A tyrosine stands in a loop of this target, the ferredoxin subunit of a non-heme iron oxygenase from a Chloroflexota bacterium, with glutamates and a partly hydrophobic stretch of strand nearby. The binder was a nanobody, numbered here sequentially along its chain. Every structure and outcome below was computed, and no affinity was measured.

Target: MGFRAAEAAVAAADAAASGGGSGDDFEEVADSTVVPEGEVIGVDVAGQHVVVGRVDGQVYAIGGICTHQYAELEEGGLDGEIVMCPLHDSGFNIKTGAAVRLPASTPVPTYAVKEENGKIYVGRQPAAQS

Starting nanobody: QVQLVESGGGVVQAGGSLRLSCAASGSISRISPMAWYRQAPGNVRRLVAAINSRGDQTNYEDSVRGRFTISRDNAENTVSLQMNSLKPEDTAIYYCNVRFTGSRTNVFESSWGQGTQVTVSS

Predicted structure:
Amino acid sequence: MGFRAAEAAVAAADAAASGGGSGDDFEEVADSTVVPEGEVIGVDVAGQHVVVGRVDGQVYAIGGICTHQYAELEEGGLDGEIVMCPLHDSGFNIKTGAAVRLPASTPVPTYAVKEENGKIYVGRQPAAQS
Amino acid sequence: QVQLVESGGGVVQAGGSLRLSCAASGSISRISPMAWYRQAPGNVRRLVAAINSRGDQTNYEDSVRGRFTISRDNAENTVSLQMNSLKPEDTAIYYCNVRFTGSRTNVFESSWGQGTQVTVSS
Repeated sequence: MGFRAAEAAVAAADAAASGGGSGDDFEEVADSTVVPEGEVIGVDVAGQHVVVGRVDGQVYAIGGICTHQYAELEEGGLDGEIVMCPLHDSGFNIKTGAAVRLPASTPVPTYAVKEENGKIYVGRQPAAQS
Repeated sequence: QVQLVESGGGVVQAGGSLRLSCAASGSISRISPMAWYRQAPGNVRRLVAAINSRGDQTNYEDSVRGRFTISRDNAENTVSLQMNSLKPEDTAIYYCNVRFTGSRTNVFESSWGQGTQVTVSS
């Protein structure tokens, strides 16, 4: 926690010159209670459409736009770990962003997510695939 | 809260056309994607067409692509669905949807119209 503040100050200056913040830069998006087990919501994170869902008690966040035809994924719901696209039944693994049901074949990005003190926070930049 | 009013449904012969319209009113702090969904008897509600907030990206369910056109008028806060070459399988209740965030939250919320019936007879 504390060491990140010092490094963040230096990195933020360099990032402004080089473009963009880091995946450690979090935005509070919702109360934990708005994402029950097995459900997803869509959130706006720094102008990005992100889907947040809860599987086995843990929250995960991925890009919320289907890579096939750009439908919004929160309207398709969860089938286990799979976020379903409402348009063509494409599916994406919520933990990894991988496209796991056709016709979509390109993954969505993942986002860092944390849950603290009854709140959900999502990183403003997509994270590297785990 | 956002209120949506749909119009333009009705009964039409196969091969005919209808134009659905949906007017949004109420407080929207951000420009939001809009969509049409439909629900046939005994089925779940499914996306038919969506349009982004700027109006320059559209998505269509495969069975309607080339026959239906979604459009929006941001000055009037309306979204429309032009439905051409209608088929009996297009018979459903059509619902307008808007996704929005409030001024104090990042969570997208949905508002839904009451639905408008489209019936296509052969």

## Candidate 1

With P33→K and Q57→R, predicted binding came out far stronger than for the starting design, which could not be placed reliably on the target. In CDR1, K33 lay against target E72, hydrogen-bonded to it through the backbone and formed a salt bridge with E75. In CDR2, R57 rested on target Y70. Positive charge plausibly suited this acidic surface, though the mutations' shares were not separated here. This candidate became the incumbent.

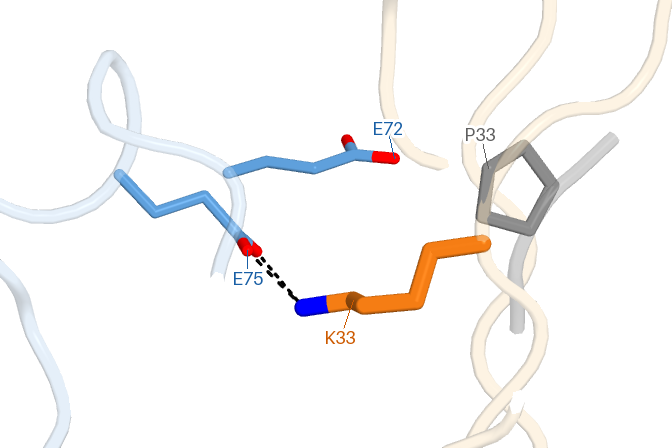
P33→K beside target E72 and E75, with the old side chain gray, the new one orange and target residues blue. Dashes in these pictures mark polar contacts in a single prediction; a bond that most other predictions lack is treated as absent in the text.

## Candidate 2

Introduced into the incumbent, N106→I and V107→D produced a large loss in predicted binding. In CDR3, N106 had hydrogen-bonded to target E27 and D44 and touched V29, while V107 had sat against I41. No reliable pose remained. A carboxylate beside hydrophobic I41 was a plausible cause, although either mutation could have contributed.

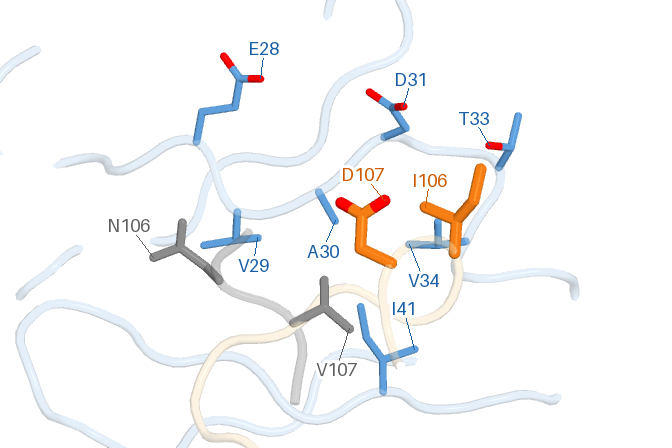
N106→I and V107→D laid onto the earlier pose, near target V29, A30 and I41.

## Candidate 3

Under F108→D, the modelled interaction was strongly disfavoured. F108 in CDR3 had covered target G42, V43, D44 and H49, with a backbone hydrogen bond to G42. The variant could not be docked with confidence, probably because aspartate gave up the ring's broad surface and brought negative charge toward D44.

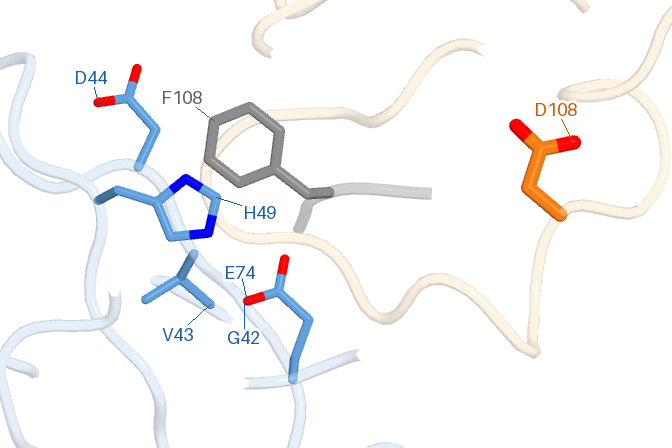
F108→D laid onto the earlier pose, near target G42, V43, D44 and H49.

## Candidate 4

With R104→G and S110→N in CDR3, predicted binding came out stronger than for the incumbent. Position 104 made no lasting target contact in either form, and position 110 only grazed target E75 before and after. The contacts did not explain the gain. Both mutations were carried forward.

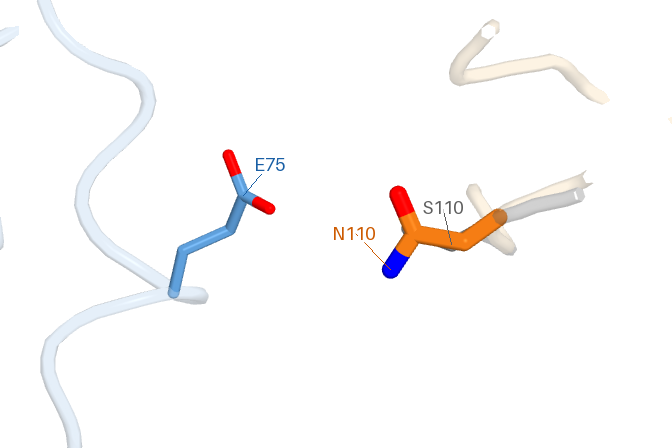
S110→N beside target E75.

## Candidate 5

N59→G produced a gain in predicted binding. N59 in CDR2 had hydrogen-bonded to the backbone of target Q69 and leaned on L87, whereas glycine merely brushed that loop. Its neighbours gained, however: binder T58 formed a backbone hydrogen bond with target Y70, K33 reached Y70, and framework L47 met target L87, although K33 lost its backbone bond to E72. Removing the side chain apparently let the binder settle against the loop. G59 joined the incumbent.

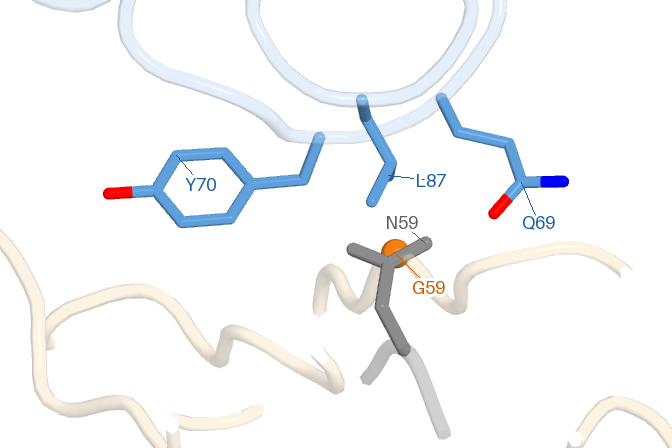
N59→G beside target Q69, Y70 and L87.

## Candidate 6

Under K33→R and F108→Y, the modelled interaction was essentially unaffected, and the incumbent stayed. Y108 kept the phenylalanine's contacts. R33 still lay against target Y70 and E72 but lacked the E75 salt bridge. Binder R30 lost its bridge to target D44 and S32 its hydrogen bond to E72, while new framework contacts with target E75 and P86 may have compensated.

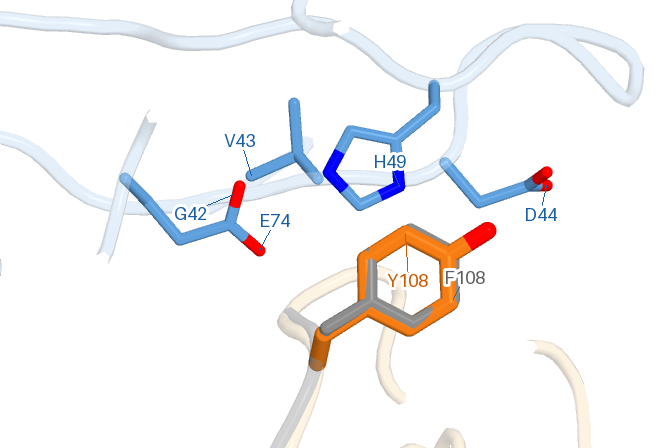
F108→Y beside target G42, V43, D44 and H49.

## Candidate 7

With R57→E and N106→H, predicted binding came out about equal to the incumbent's, and neither was kept. E57 rested on target Y70 as arginine had, suggesting that this contact did not need positive charge. H106 traded the hydrogen bond to target E27 for one to the E28 backbone, retaining V29 and the backbone pairing with D44.

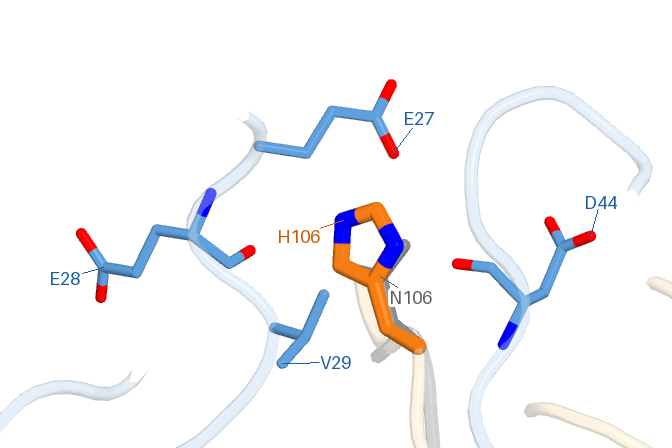
N106→H beside target E27, E28, V29 and D44.

## Candidate 8

R30→G and V107→D produced a large loss in predicted binding. G30 gave up the CDR1 salt bridge to target D44, and D107 left I41, only skimming V29. Binder R99 also lost its close fit against target E74 and E75. Since candidate 6 had shed the R30 bridge without net cost, suspicion fell on D107, shared with candidate 2 but never tested alone.

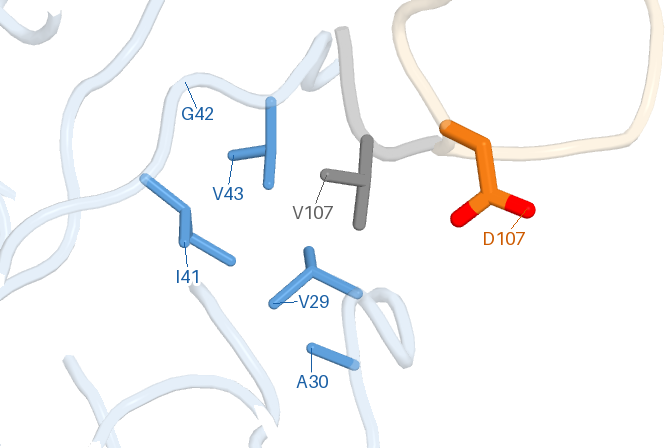
V107→D beside target V29, I41 and G42.

## Candidate 9

Under G59→N and N110→K, the modelled interaction was strongly disfavoured. K110 gained a salt bridge with target E75, and N59 touched Y70. Yet binder K33 and N52 came away from Y70, and T58 lost its backbone bond there. This undid much of candidate 5's rearrangement, pointing to the restored side chain at 59, though K110 was not cleared.

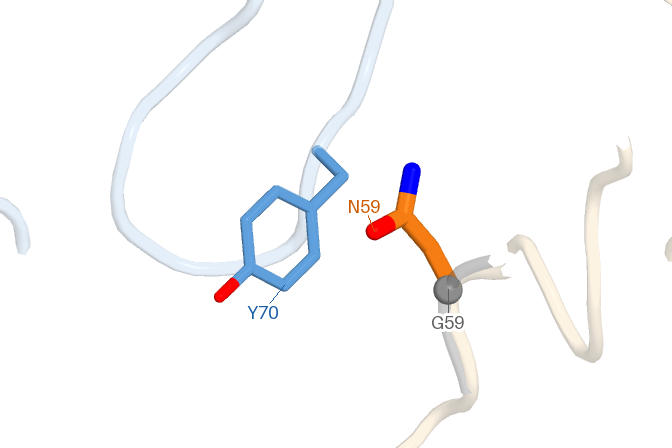
G59→N beside target Y70, with the old binder laid onto the new pose.

## Candidate 10

With K33→P alone, predicted binding came out far weaker than the incumbent's. Proline still touched target Y70 and E72, but the E75 salt bridge and binder S32's hydrogen bond to E72 disappeared. Candidate 6 had tolerated both losses, so proline's rigid backbone and missing amide hydrogen may have mattered more.

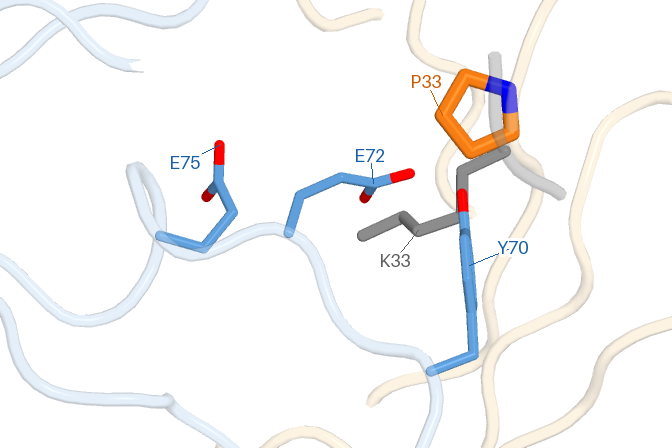
K33→P beside target Y70, E72 and E75.

## Candidate 11

K33→G and R57→Y produced a large loss in predicted binding. G33 offered only a backbone hydrogen bond to target E72, abandoning Y70 and E75. Y57 stayed on Y70, but binder T58 lost its backbone bond to that residue. Either a looser CDR1 or the bulky new ring could have unsettled the fit.

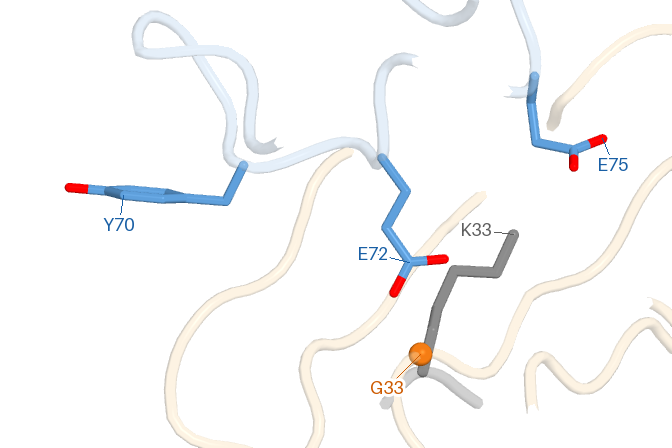
K33→G beside target Y70, E72 and E75.

## Candidate 12

Under I51→F and R99→N, the modelled interaction was strongly disfavoured. R99 in CDR3 had formed salt bridges with target E72, E74 and E75, whereas the short, neutral asparagine only touched E72. In CDR2, F51 lost isoleucine's faint contact with target Y70, and binder K33, A50 and N52 also left that ring. Both regions suffered, so the blame could not be divided.

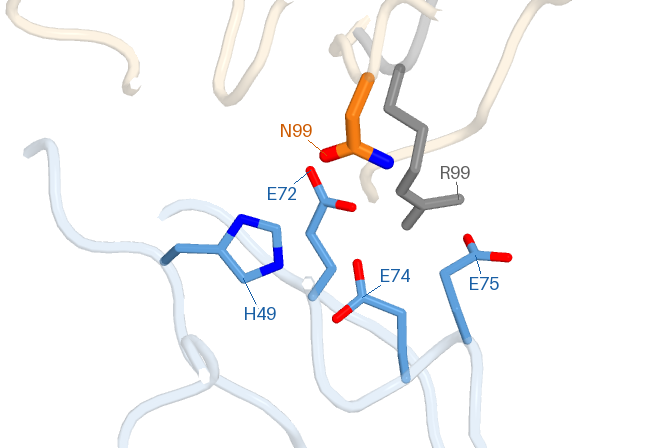
R99→N beside target H49, E72, E74 and E75.

## Candidate 13

With G59→D and R99→F, predicted binding came out far weaker than the incumbent's. F99 lay against target E72 and E75 but could not balance their charge, and D59 only brushed Q69 and Y70. The pose shifted, taking binder A50 and R57 off Y70. Either mutation might have been responsible.

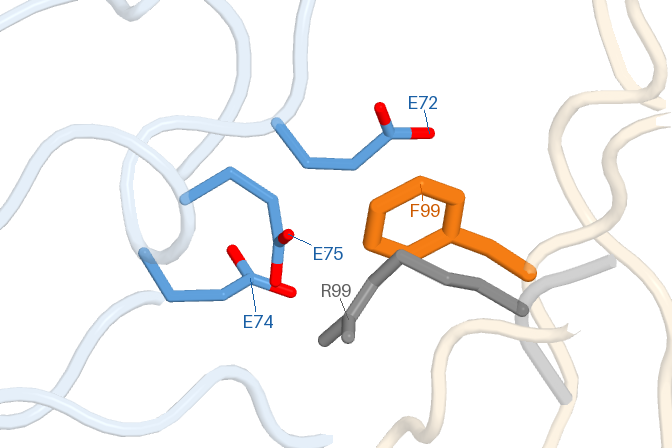
R99→F beside target E72, E74 and E75.

## Candidate 14

R99→I on its own produced a large loss in predicted binding. Arginine's salt bridges to target E72, E74 and E75 gave way to no dependable pose at all. This isolated position 99 and, consistent with the asparagine and phenylalanine variants, suggested that the glutamate cluster needed a long, positive partner.

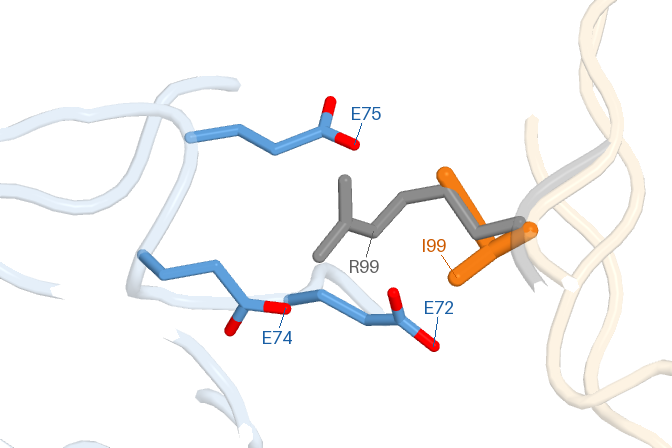
R99→I laid onto the earlier pose, near target E72, E74 and E75.

## Candidate 15

Under R57→K and N106→L, the modelled interaction was about unchanged, and the incumbent stood. K57 kept the contact with target Y70. L106 replaced the hydrogen bond to target E27 with simple contact, while holding V29 and the backbone pairing with D44.

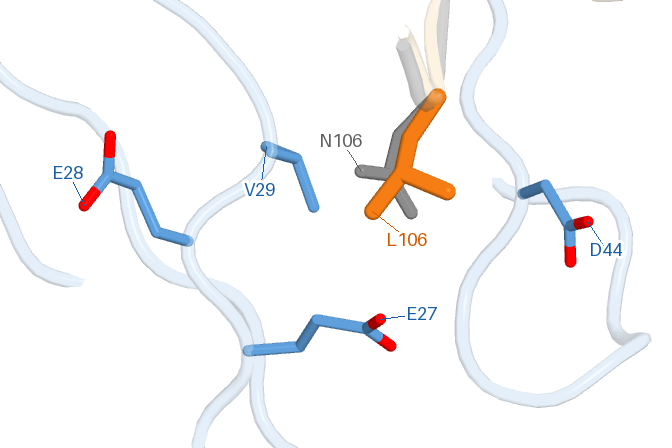
N106→L beside target E27, E28, V29 and D44.

## Candidate 16

With N106→Y, predicted binding came out level with the incumbent's, and the mutation was not adopted. Tyrosine lost the hydrogen bond to target E27 but preserved the V29 contact and D44 backbone pairing. As with histidine and leucine, the main chain seemed to matter most. Isoleucine in candidate 2 remained unresolved because D107 had accompanied it.

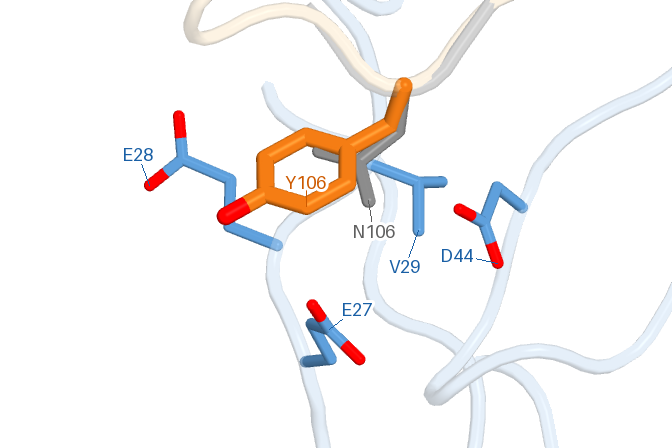
N106→Y beside target E27, E28, V29 and D44.

## Candidate 17

K33→S and F108→Y produced no net change in predicted binding, and neither was retained. Y108 again reproduced the phenylalanine's contacts. S33 lacked the salt bridge to target E75 but touched Y70 and hydrogen-bonded to E72, perhaps replacing the bond that binder S32 lost. Positive charge at 33 therefore appeared dispensable.

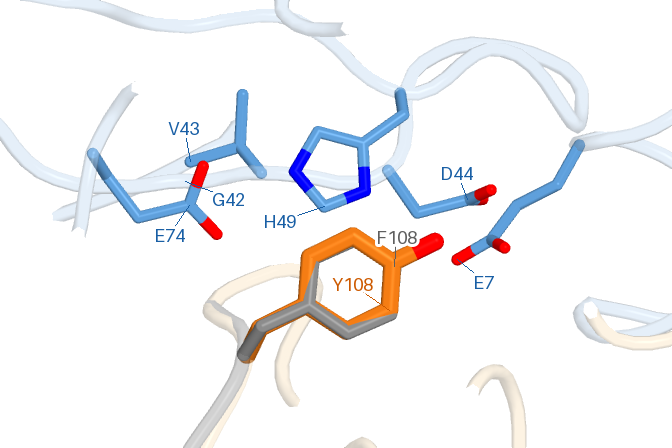
F108→Y beside target G42, V43, D44 and H49.

## The design and its target

Candidate 5 was the best design, carrying P33→K, Q57→R, N59→G, R104→G and S110→N. Its interface was modelled with confidence, and its predicted binding far exceeded the start's.

Final nanobody: QVQLVESGGGVVQAGGSLRLSCAASGSISRISKMAWYRQAPGNVRRLVAAINSRGDRTGYEDSVRGRFTISRDNAENTVSLQMNSLKPEDTAIYYCNVRFTGSGTNVFENSWGQGTQVTVSS

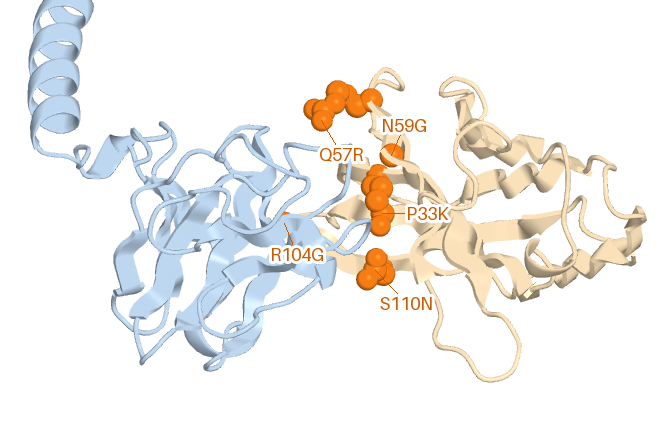
The final complex, with the target pale blue, the binder pale orange and side chains that differ from the start as orange spheres.

The predictions favoured a binder that engaged three patches. Target E72, E74 and E75 called for arginine at binder 99, and every neutral replacement tried fared badly. The target strand from I41 to D44 suited a hydrophobic valine at 107, phenylalanine or tyrosine at 108, and backbone hydrogen bonds from 106 and 108. Target Y70 was best enclosed by binder 33, 50, 52 and 57, with glycine at 59 apparently allowing T58 to pair with its backbone.

There was latitude for lysine, arginine or serine at 33, either charge at 57, and varied side chains at 106. The predictions argued against proline at 33, aspartate at 108 and restoring asparagine at 59. On evidence from paired mutations only, they also discouraged aspartate at 59 or 107 and glycine at 33.